The starting design is a 92-residue minibinder that rests one strand and one helix against its target, D-aminoacyl-tRNA deacylase. All structures and outcomes here are computed predictions, untested by experiment.

Target: MRAVVQRVLHGKVTVENTIVGEITQGLVVLVGVSIDDTIEDVNYIADKIANLRIFDDNGGKMNFSILDVSGEILLVSQFTLLGDARKGRRPNYMNAAKPNDALHLFNKLCEKLKDMGLSVKTGKFGAMMQVSLINDGPVTILLDSKKTF

Starting binder: GKGKKKKYVVVKLKIGTLPSKLRFPVEEGMTDEELIEWTVKLIRKILKANKEMEGRPLEVKVKAYAINIPDADKLIARLEKRLKEMVKEVMQ

Computed backbone of the complex, before any changes:
Amino acid sequence: MRAVVQRVLHGKVTVENTIVGEITQGLVVLVGVSIDDTIEDVNYIADKIANLRIFDDNGGKMNFSILDVSGEILLVSQFTLLGDARKGRRPNYMNAAKPNDALHLFNKLCEKLKDMGLSVKTGKFGAMMQVSLINDGPVTILLDSKKTF
Amino acid sequence: GKGKKKKYVVVKLKIGTLPSKLRFPVEEGMTDEELIEWTVKLIRKILKANKEMEGRPLEVKVKAYAINIPDADKLIARLEKRLKEMVKEVMQ
């Protein structure tokens, strides 16, 4: 399972001119589910999202997690994170989970984060989405439960 | 930690129809003025960003409360006063 975690001052997902998810300070998290993913991959990504120390303390040091500051999460399904662009100009997506398997584990990730006491909002799974955000820093962290990076 | 209760200041925002709640851990040795300055600085940054994303006038409401801070009424009153002044400055 791959994730792109961005620290934001604002995040919004729009589908057909309707806002489906919107946050102020927190994290916009793009999530790609792999064909081999299990609940263990969900737990790894959830624990990282919740516990990464990427929010500033009073001294301007990144010493707080999203749990510490009670920020919101905008969680967005993005299978293109599994795109392999190492050969040719067309990315290969053969390692991306099928839509039903991806939806199942995406929902498990959402449930796990809520069970940890976090506010989680989502886009619309499988829809064409417009994602807008203001990255604060910038701060962007790449996560891979398969540890390929 | 050691089971010691963590101290927080919580700021509740409503930016138009968008509610948010932000928690500020009170660190050991932090003065009330340091806590207020830190809180106001972060909320100002959030308001400026959210004002820029919206193309319409925004009503902003702000409230604060404390968690595990004894006798916090004076601190919270000072914080809310500073926050309301800052909201007027940013949203004009």
């Amino acid at each position: 399972m791959r994730a792109v975690v961005q620290r934001v001052l604002h995040g919004k997902v729009t589908v057909e001119n309707t806002i489906v998810g919107e946050i102020t300070q927190g994290l916009v998290v793009l999530v790609g589910v792999s064909i081999d993913d299990t609940i263990e991959d969900v737990n790894y990504i959830a624990d990282k999202i919740a516990n990464l120390r990427i929010f500033d303390d009073n001294g301007g040091k990144m010493n707080f997690s999203i749990l510490d500051v009670s920020g919101e999460i905008l969680l967005v399904s993005q299978f293109t994170l599994l795109g392999d662009a190492r050969k040719g100009r067309r990315p290969n997506y053969m390692n991306a989970a099928k839509p039903n398997d991806a939806l199942h584990l995406f929902n498990k990730l959402c449930e796990k984060l809520k069970d940890m006491g976090l506010s989680v909002k989502t886009g619309k799974f499988g829809a064409m989405m417009q994602v807008s955000l203001i990255n604060d820093g910038p701060v962007t962290i790449l996560l891979d439960s398969k540890k390929t990076f | 930690g050691k089971g010691k209760k963590k101290k927080y200041v919580v700021v509740k925002l409503k930016i138009g129809t968008l509610p948010s709640k932000l928690r500020f851990p009170v660190e050991e040795g932090m003065t009330d003025e340091e806590l207020i300055e830190w809180t106001v600085k972060l909320i100002r940054k959030i308001l400026k960003a959210n004002k820029e994303m919206e193309g319409r006038p925004l009503e902003v409401k702000v409230k604060a409360y404390a968690i595990n801070i004894p006798d916090a009424d004076k601190l919270i009153a000072r914080l809310e006063k500073r926050l309301k002044e800052m909201v007027k400055e940013v949203m004009q």

The binder's second strand runs past target Glu22, Thr24 and Gln25, and its Arg23 pairs backbone to backbone with target Val69. The binder's first helix reaches from target Asp57, Asn58 and Phe64 across to Leu9, His10 and Ile134. This design is the first lead.

## Variant 1: positions 45 and 53

When Lys45 to Met and Met53 to Tyr are applied in the binder's helix, contact with the target should weaken sharply. Met45 still touches target Leu9 but, being uncharged, loses the salt bridge to Asp136. Tyr53 leaves target His10 and Ile134 for Ile19. Either loss could be responsible.

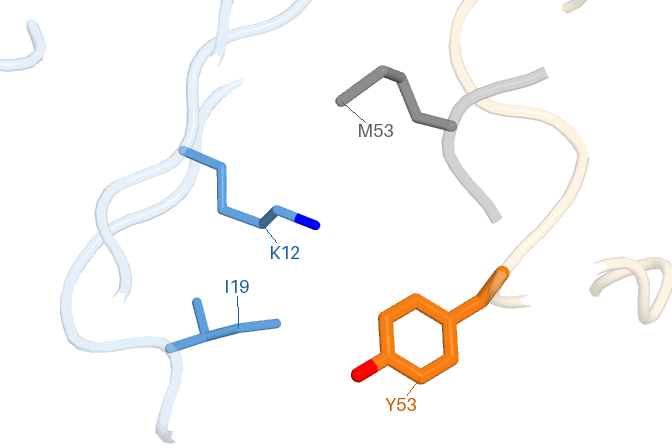
Met53 to Tyr near target Lys12 and Ile19, with the old binder overlaid on the new pose (old side chain gray, new orange, target residues blue). Here and below, any dashes link polar atoms that lie close in one sampled model; the text follows the consensus of the predictions, so the two can differ.

## Variant 2: positions 22, 30 and 46

With Leu22 to Glu, Met30 to Ile and Ile46 to Tyr present, the binder's hold is predicted to loosen. Glu22 in the strand and Ile30 in a loop keep their predecessors' partners, target Gln25 and Asn58. On the helix, Tyr46 adds packing against target Leu9 and a hydrogen bond to Gln25. Binder Ser20, however, loses its hydrogen bond to target Thr24, perhaps because the larger ring shifts the fit.

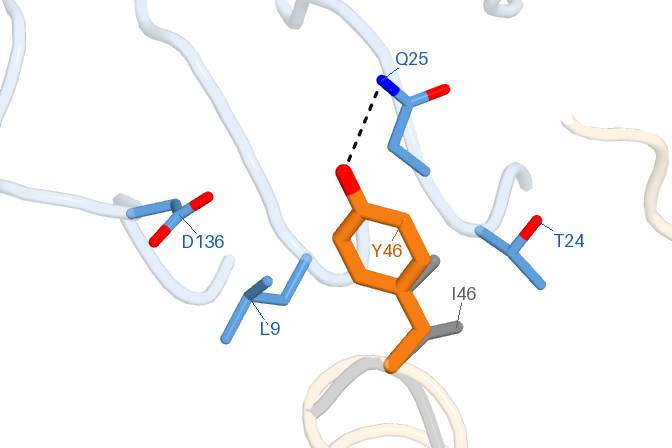
Ile46 to Tyr among target Leu9, Thr24, Gln25 and Asp136.

## Variant 3: positions 22 and 54

Predicted affinity after Leu22 to His and Glu54 to His stands above that of the current lead. Leucine could only lean on target Gln25, whereas His22 hydrogen-bonds to its amide. On the helix, His54 merely grazes target His10 and Glu22, but removes a negative charge that sat close to that glutamate. Both changes plausibly help, and both carry forward in the new lead.

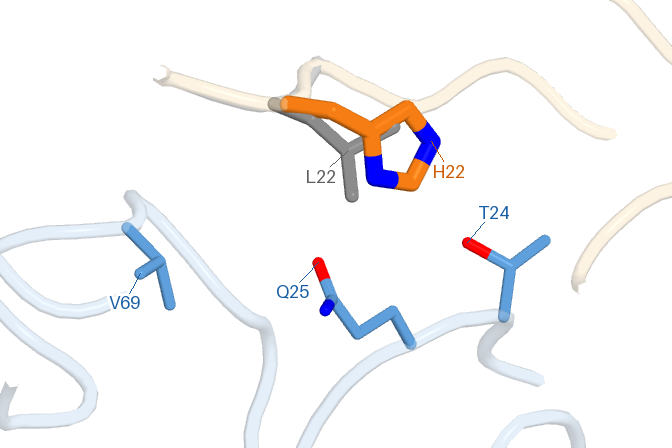
Leu22 to His beside target Thr24, Gln25 and Val69.

## Variant 4: positions 2 and 21

The variant with Lys2 to Ser and Lys21 to Arg is expected to bind much like the current lead. Loop position 2 has no lasting target contact either way. On the strand, Arg21 turns a glancing contact into a hydrogen bond with target Ser70, without evident benefit. Neither substitution is kept.

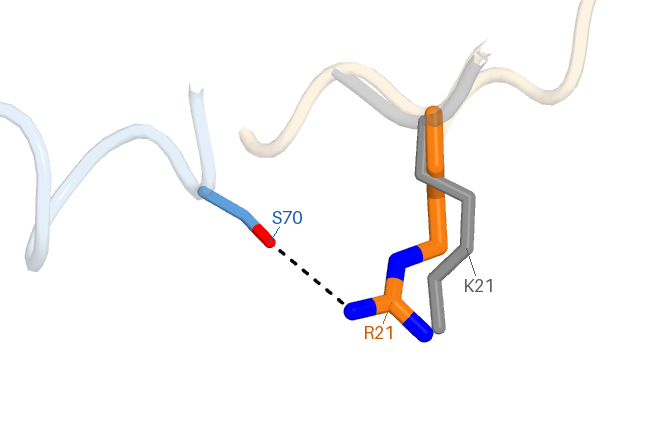
Lys21 to Arg next to target Ser70.

## Variant 5: positions 25 and 45

The forecast for Pro25 to Asn with Lys45 to Phe is much poorer binding. The variant cannot be placed reliably on the target, so its contacts are unknown. In the current lead, Pro25 sits against target Phe64 and Asp68, while Lys45 pairs with Asp136. Asparagine lacks proline's rigid nonpolar ring, and phenylalanine cannot form a salt bridge.

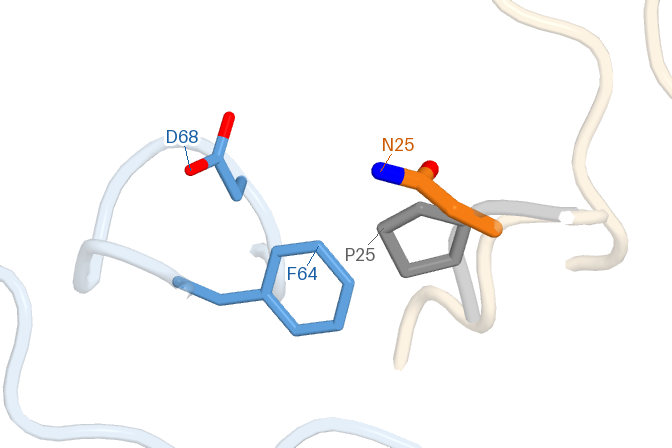
Pro25 to Asn overlaid on the earlier design's pose, by target Phe64 and Asp68.

## Variant 6: positions 25 and 53

When Pro25 to Met and Met53 to Leu are applied, contact with the target should weaken. Met25 keeps target Phe64 but gives up Asp68. Leu53 keeps target His10 but loses Ser132 and Ile134, suggesting that a shorter, branched side chain cannot match methionine's reach. The current lead stays.

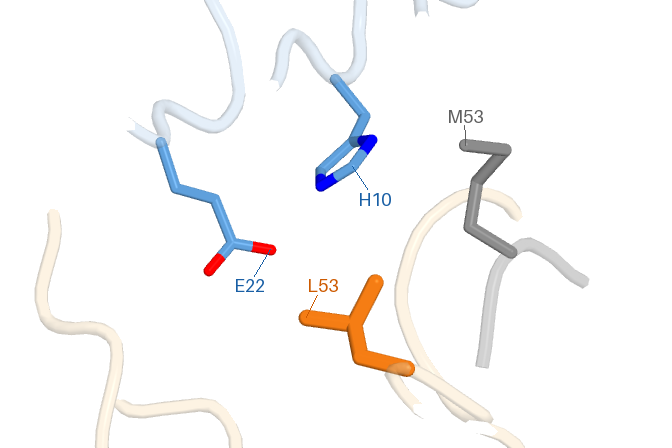
Met53 to Leu near target His10 and Glu22, with the old binder overlaid on the new pose.

## Variant 7: positions 34 and 42

With Glu34 to Ser and Leu42 to Phe in the helix, the modelled hold loosens. Both positions previously only brushed the target. Now Ser34 hydrogen-bonds to target Asn58 and Phe42 presses against Gln25. Binder His22 loses its bond to that same glutamine, so the ring may be crowding an existing interaction.

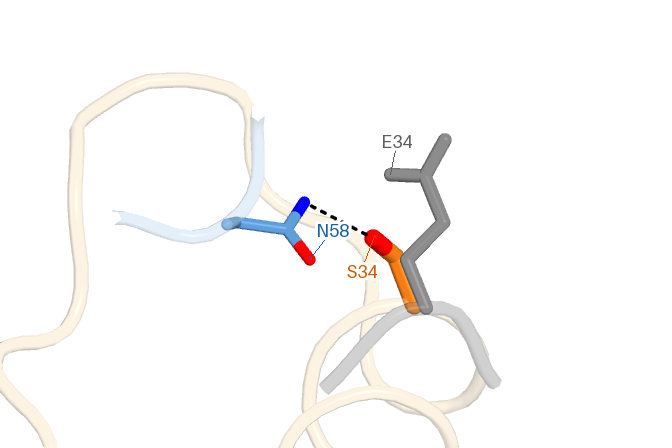
Glu34 to Ser beside target Asn58.

## Variant 8: positions 27, 41 and 45

Computed affinity after Glu27 to Gln, Lys41 to Arg and Lys45 to Arg exceeds that of the current lead. Binder Glu27, in a loop, sat near the like-charged target Asp57. Neutral Gln27 hydrogen-bonds to that residue and to the Asn58 backbone, and lies against Phe64. On the helix, Arg41 newly bonds to target Asn58, while Arg45 preserves the Leu9 and Asp136 contacts. Swapping repulsion for hydrogen bonds is a likely contributor, though no substitution is isolated. All three enter the new lead.

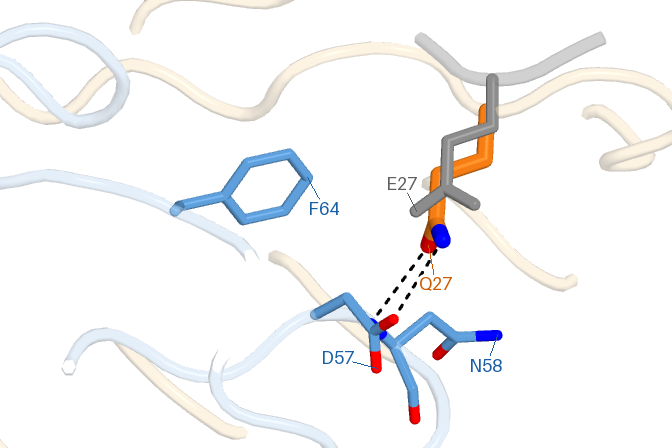
Glu27 to Gln with target Asp57, Asn58 and Phe64.

## Variant 9: positions 20 and 34

The variant with Ser20 to Glu and Glu34 to Leu is predicted to bind far worse. On the strand, Glu20 retains serine's hydrogen bond to target Thr24, and on the helix Leu34 still hardly reaches Asn58. These local contacts explain little. Elsewhere, binder His22 and Arg41 lose their bonds to target Gln25 and Asn58, hinting at a wider shift.

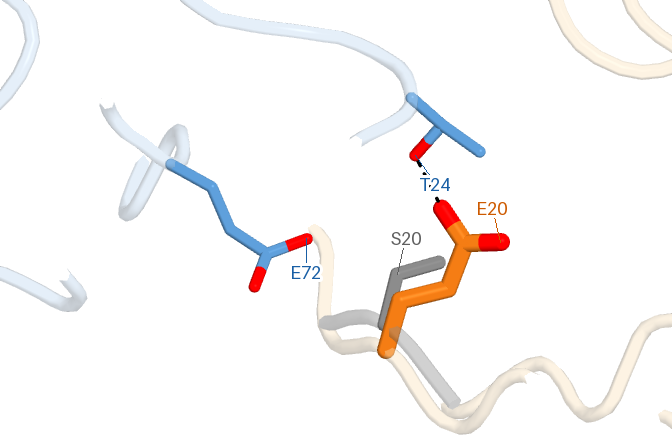
Ser20 to Glu near target Thr24 and Glu72.

## Variant 10: positions 39 and 50

The prediction for Thr39 to Ala with Asn50 to Ala is improved binding. Position 39 stays clear of the target, and Ala50 touches target His10 less than asparagine did, so contacts do not account for the gain. Alanine favors helices and may steady this one. Both substitutions carry forward.

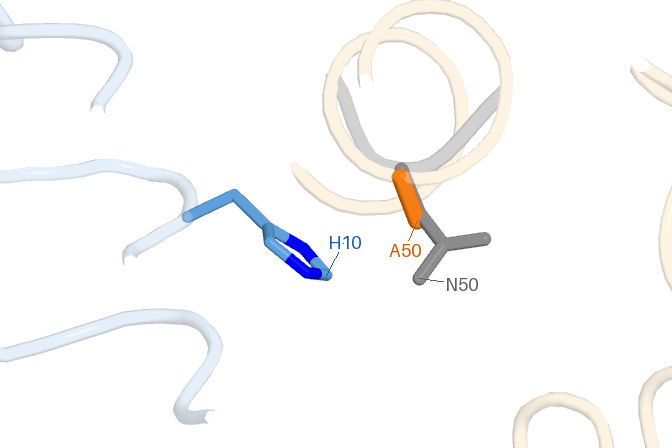
Asn50 to Ala beside target His10.

## Variant 11: positions 45, 48 and 52

When Arg45 to Lys, Lys48 to Glu and Glu52 to Ile are applied along the helix, contact with the target should remain about as strong. Lys45 keeps target Leu9 and the Asp136 salt bridge, suggesting that either positive side chain serves. Position 48 makes no steady contact, and Ile52 rests on target Ile134 as glutamate did. The current lead is retained.

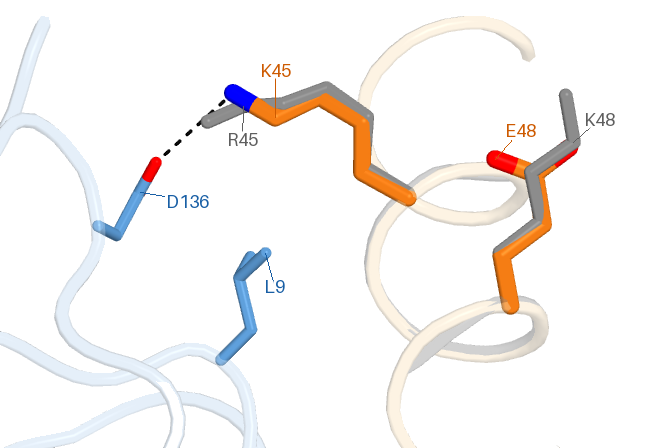
Arg45 to Lys and Lys48 to Glu, with target Leu9 and Asp136.

## Variant 12: positions 23 and 42

With Arg23 to Ile and Leu42 to Pro present, the hold is expected to loosen greatly. Arg23 hydrogen-bonded along the target from Leu67 to Ser70, whereas Ile23 only touches Ser70. Pro42 makes no lasting contact, and a proline in mid-helix may distort the backbone. Binder Ser20, His22 and Gln27 also lose hydrogen bonds to the target.

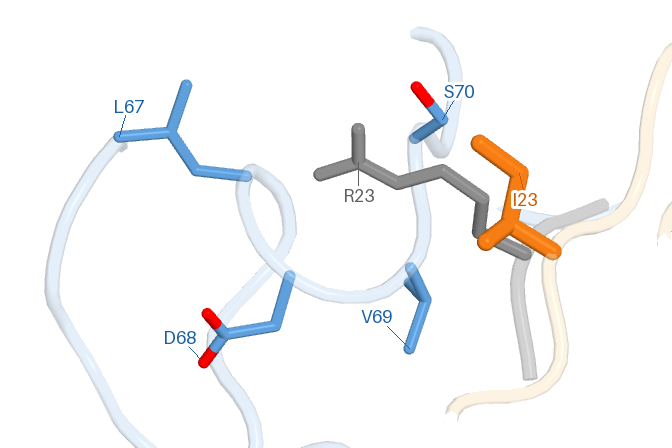
Arg23 to Ile along target Leu67, Asp68, Val69 and Ser70.

## Variant 13: positions 38 and 49

Predicted affinity after Trp38 to Phe and Ala49 to Lys falls far below that of the current lead. No dependable binding arrangement emerges, so any explanation is tentative. Trp38 covered target Asp57, Asn58 and Phe64, which a smaller ring may not span. Further along the helix, Ala49 fitted against target Leu9, where a long, charged lysine may lack room.

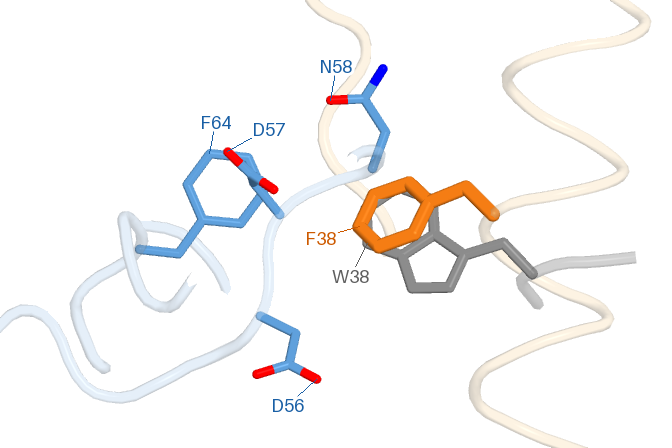
Trp38 to Phe near target Asp56, Asp57, Asn58 and Phe64.

## Variant 14: positions 15 and 42

The variant with Ile15 to Leu and Leu42 to Met is modelled as binding about equally well. Position 15, in the first strand, still skims target Thr24, and position 42 still skims Gln25. These mild nonpolar swaps at marginal contacts appear tolerated, but are not kept.

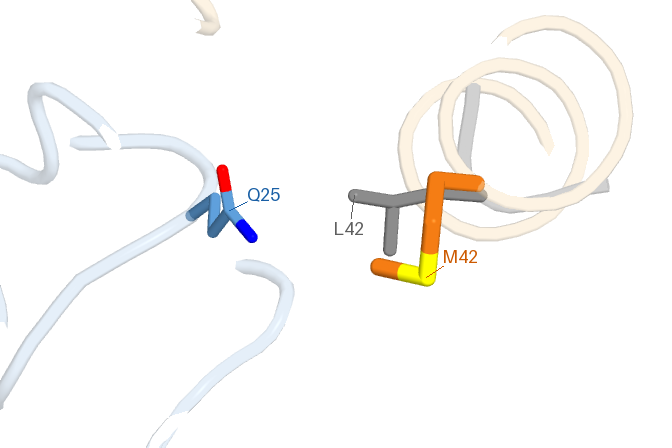
Leu42 to Met beside target Gln25.

## Variant 15: positions 28, 50 and 52

The forecast for Glu28 to Pro, Ala50 to Glu and Glu52 to Leu is poorer binding. Loop position 28 stays off the target. Glu50 gains a hydrogen bond to target His10, while Leu52 largely slips off Ile134. Binder Gln27 also loses its bond to target Asp57, and Arg45 now lies near the like-charged target Arg7. These costs may outweigh the new bond.

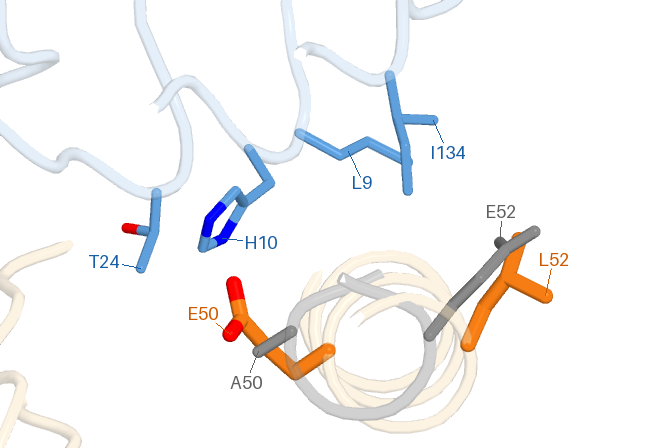
Ala50 to Glu and Glu52 to Leu among target Leu9, His10, Thr24 and Ile134.

## The final design

Variant 10 is the best overall, with a confidently modelled interface and much stronger predicted binding than the start. It carries His22, Gln27, Ala39, Arg41, Arg45, Ala50 and His54, the last now hydrogen-bonded to target Glu22.

Final binder: GKGKKKKYVVVKLKIGTLPSKHRFPVQEGMTDEELIEWAVRLIRRILKAAKEMHGRPLEVKVKAYAINIPDADKLIARLEKRLKEMVKEVMQ

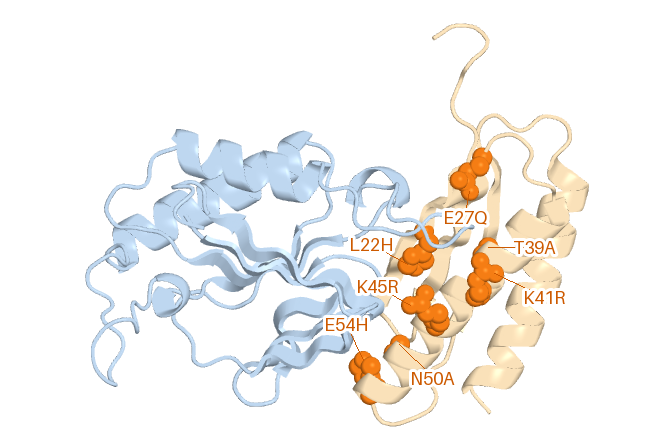
The final complex, with the target pale blue, the binder pale orange and side chains that differ from the start as orange spheres.

## What this target wants

Because substitutions came in groups, preferences at single positions are inferences. Along the binder's strand, the predictions favor hydrogen-bonding side chains: Ser20 for target Thr24, His22 for Gln25, and Arg23 for the Leu67 to Ser70 stretch. Around target Asp57, Asn58 and Phe64, they favor binder Pro25, a neutral amide at 27, a broad tryptophan at 38 and arginine at 41.

Further along the helix, they favor lysine or arginine at 45 for target Asp136, small residues at 49 and 50, and a long, flexible methionine at 53 spanning target His10 and Ile134. They disfavor acidic side chains facing target Glu22 or Asp57, aromatic rings at binder 42 or 46, proline within the helix, and new contacts gained at the expense of existing hydrogen bonds.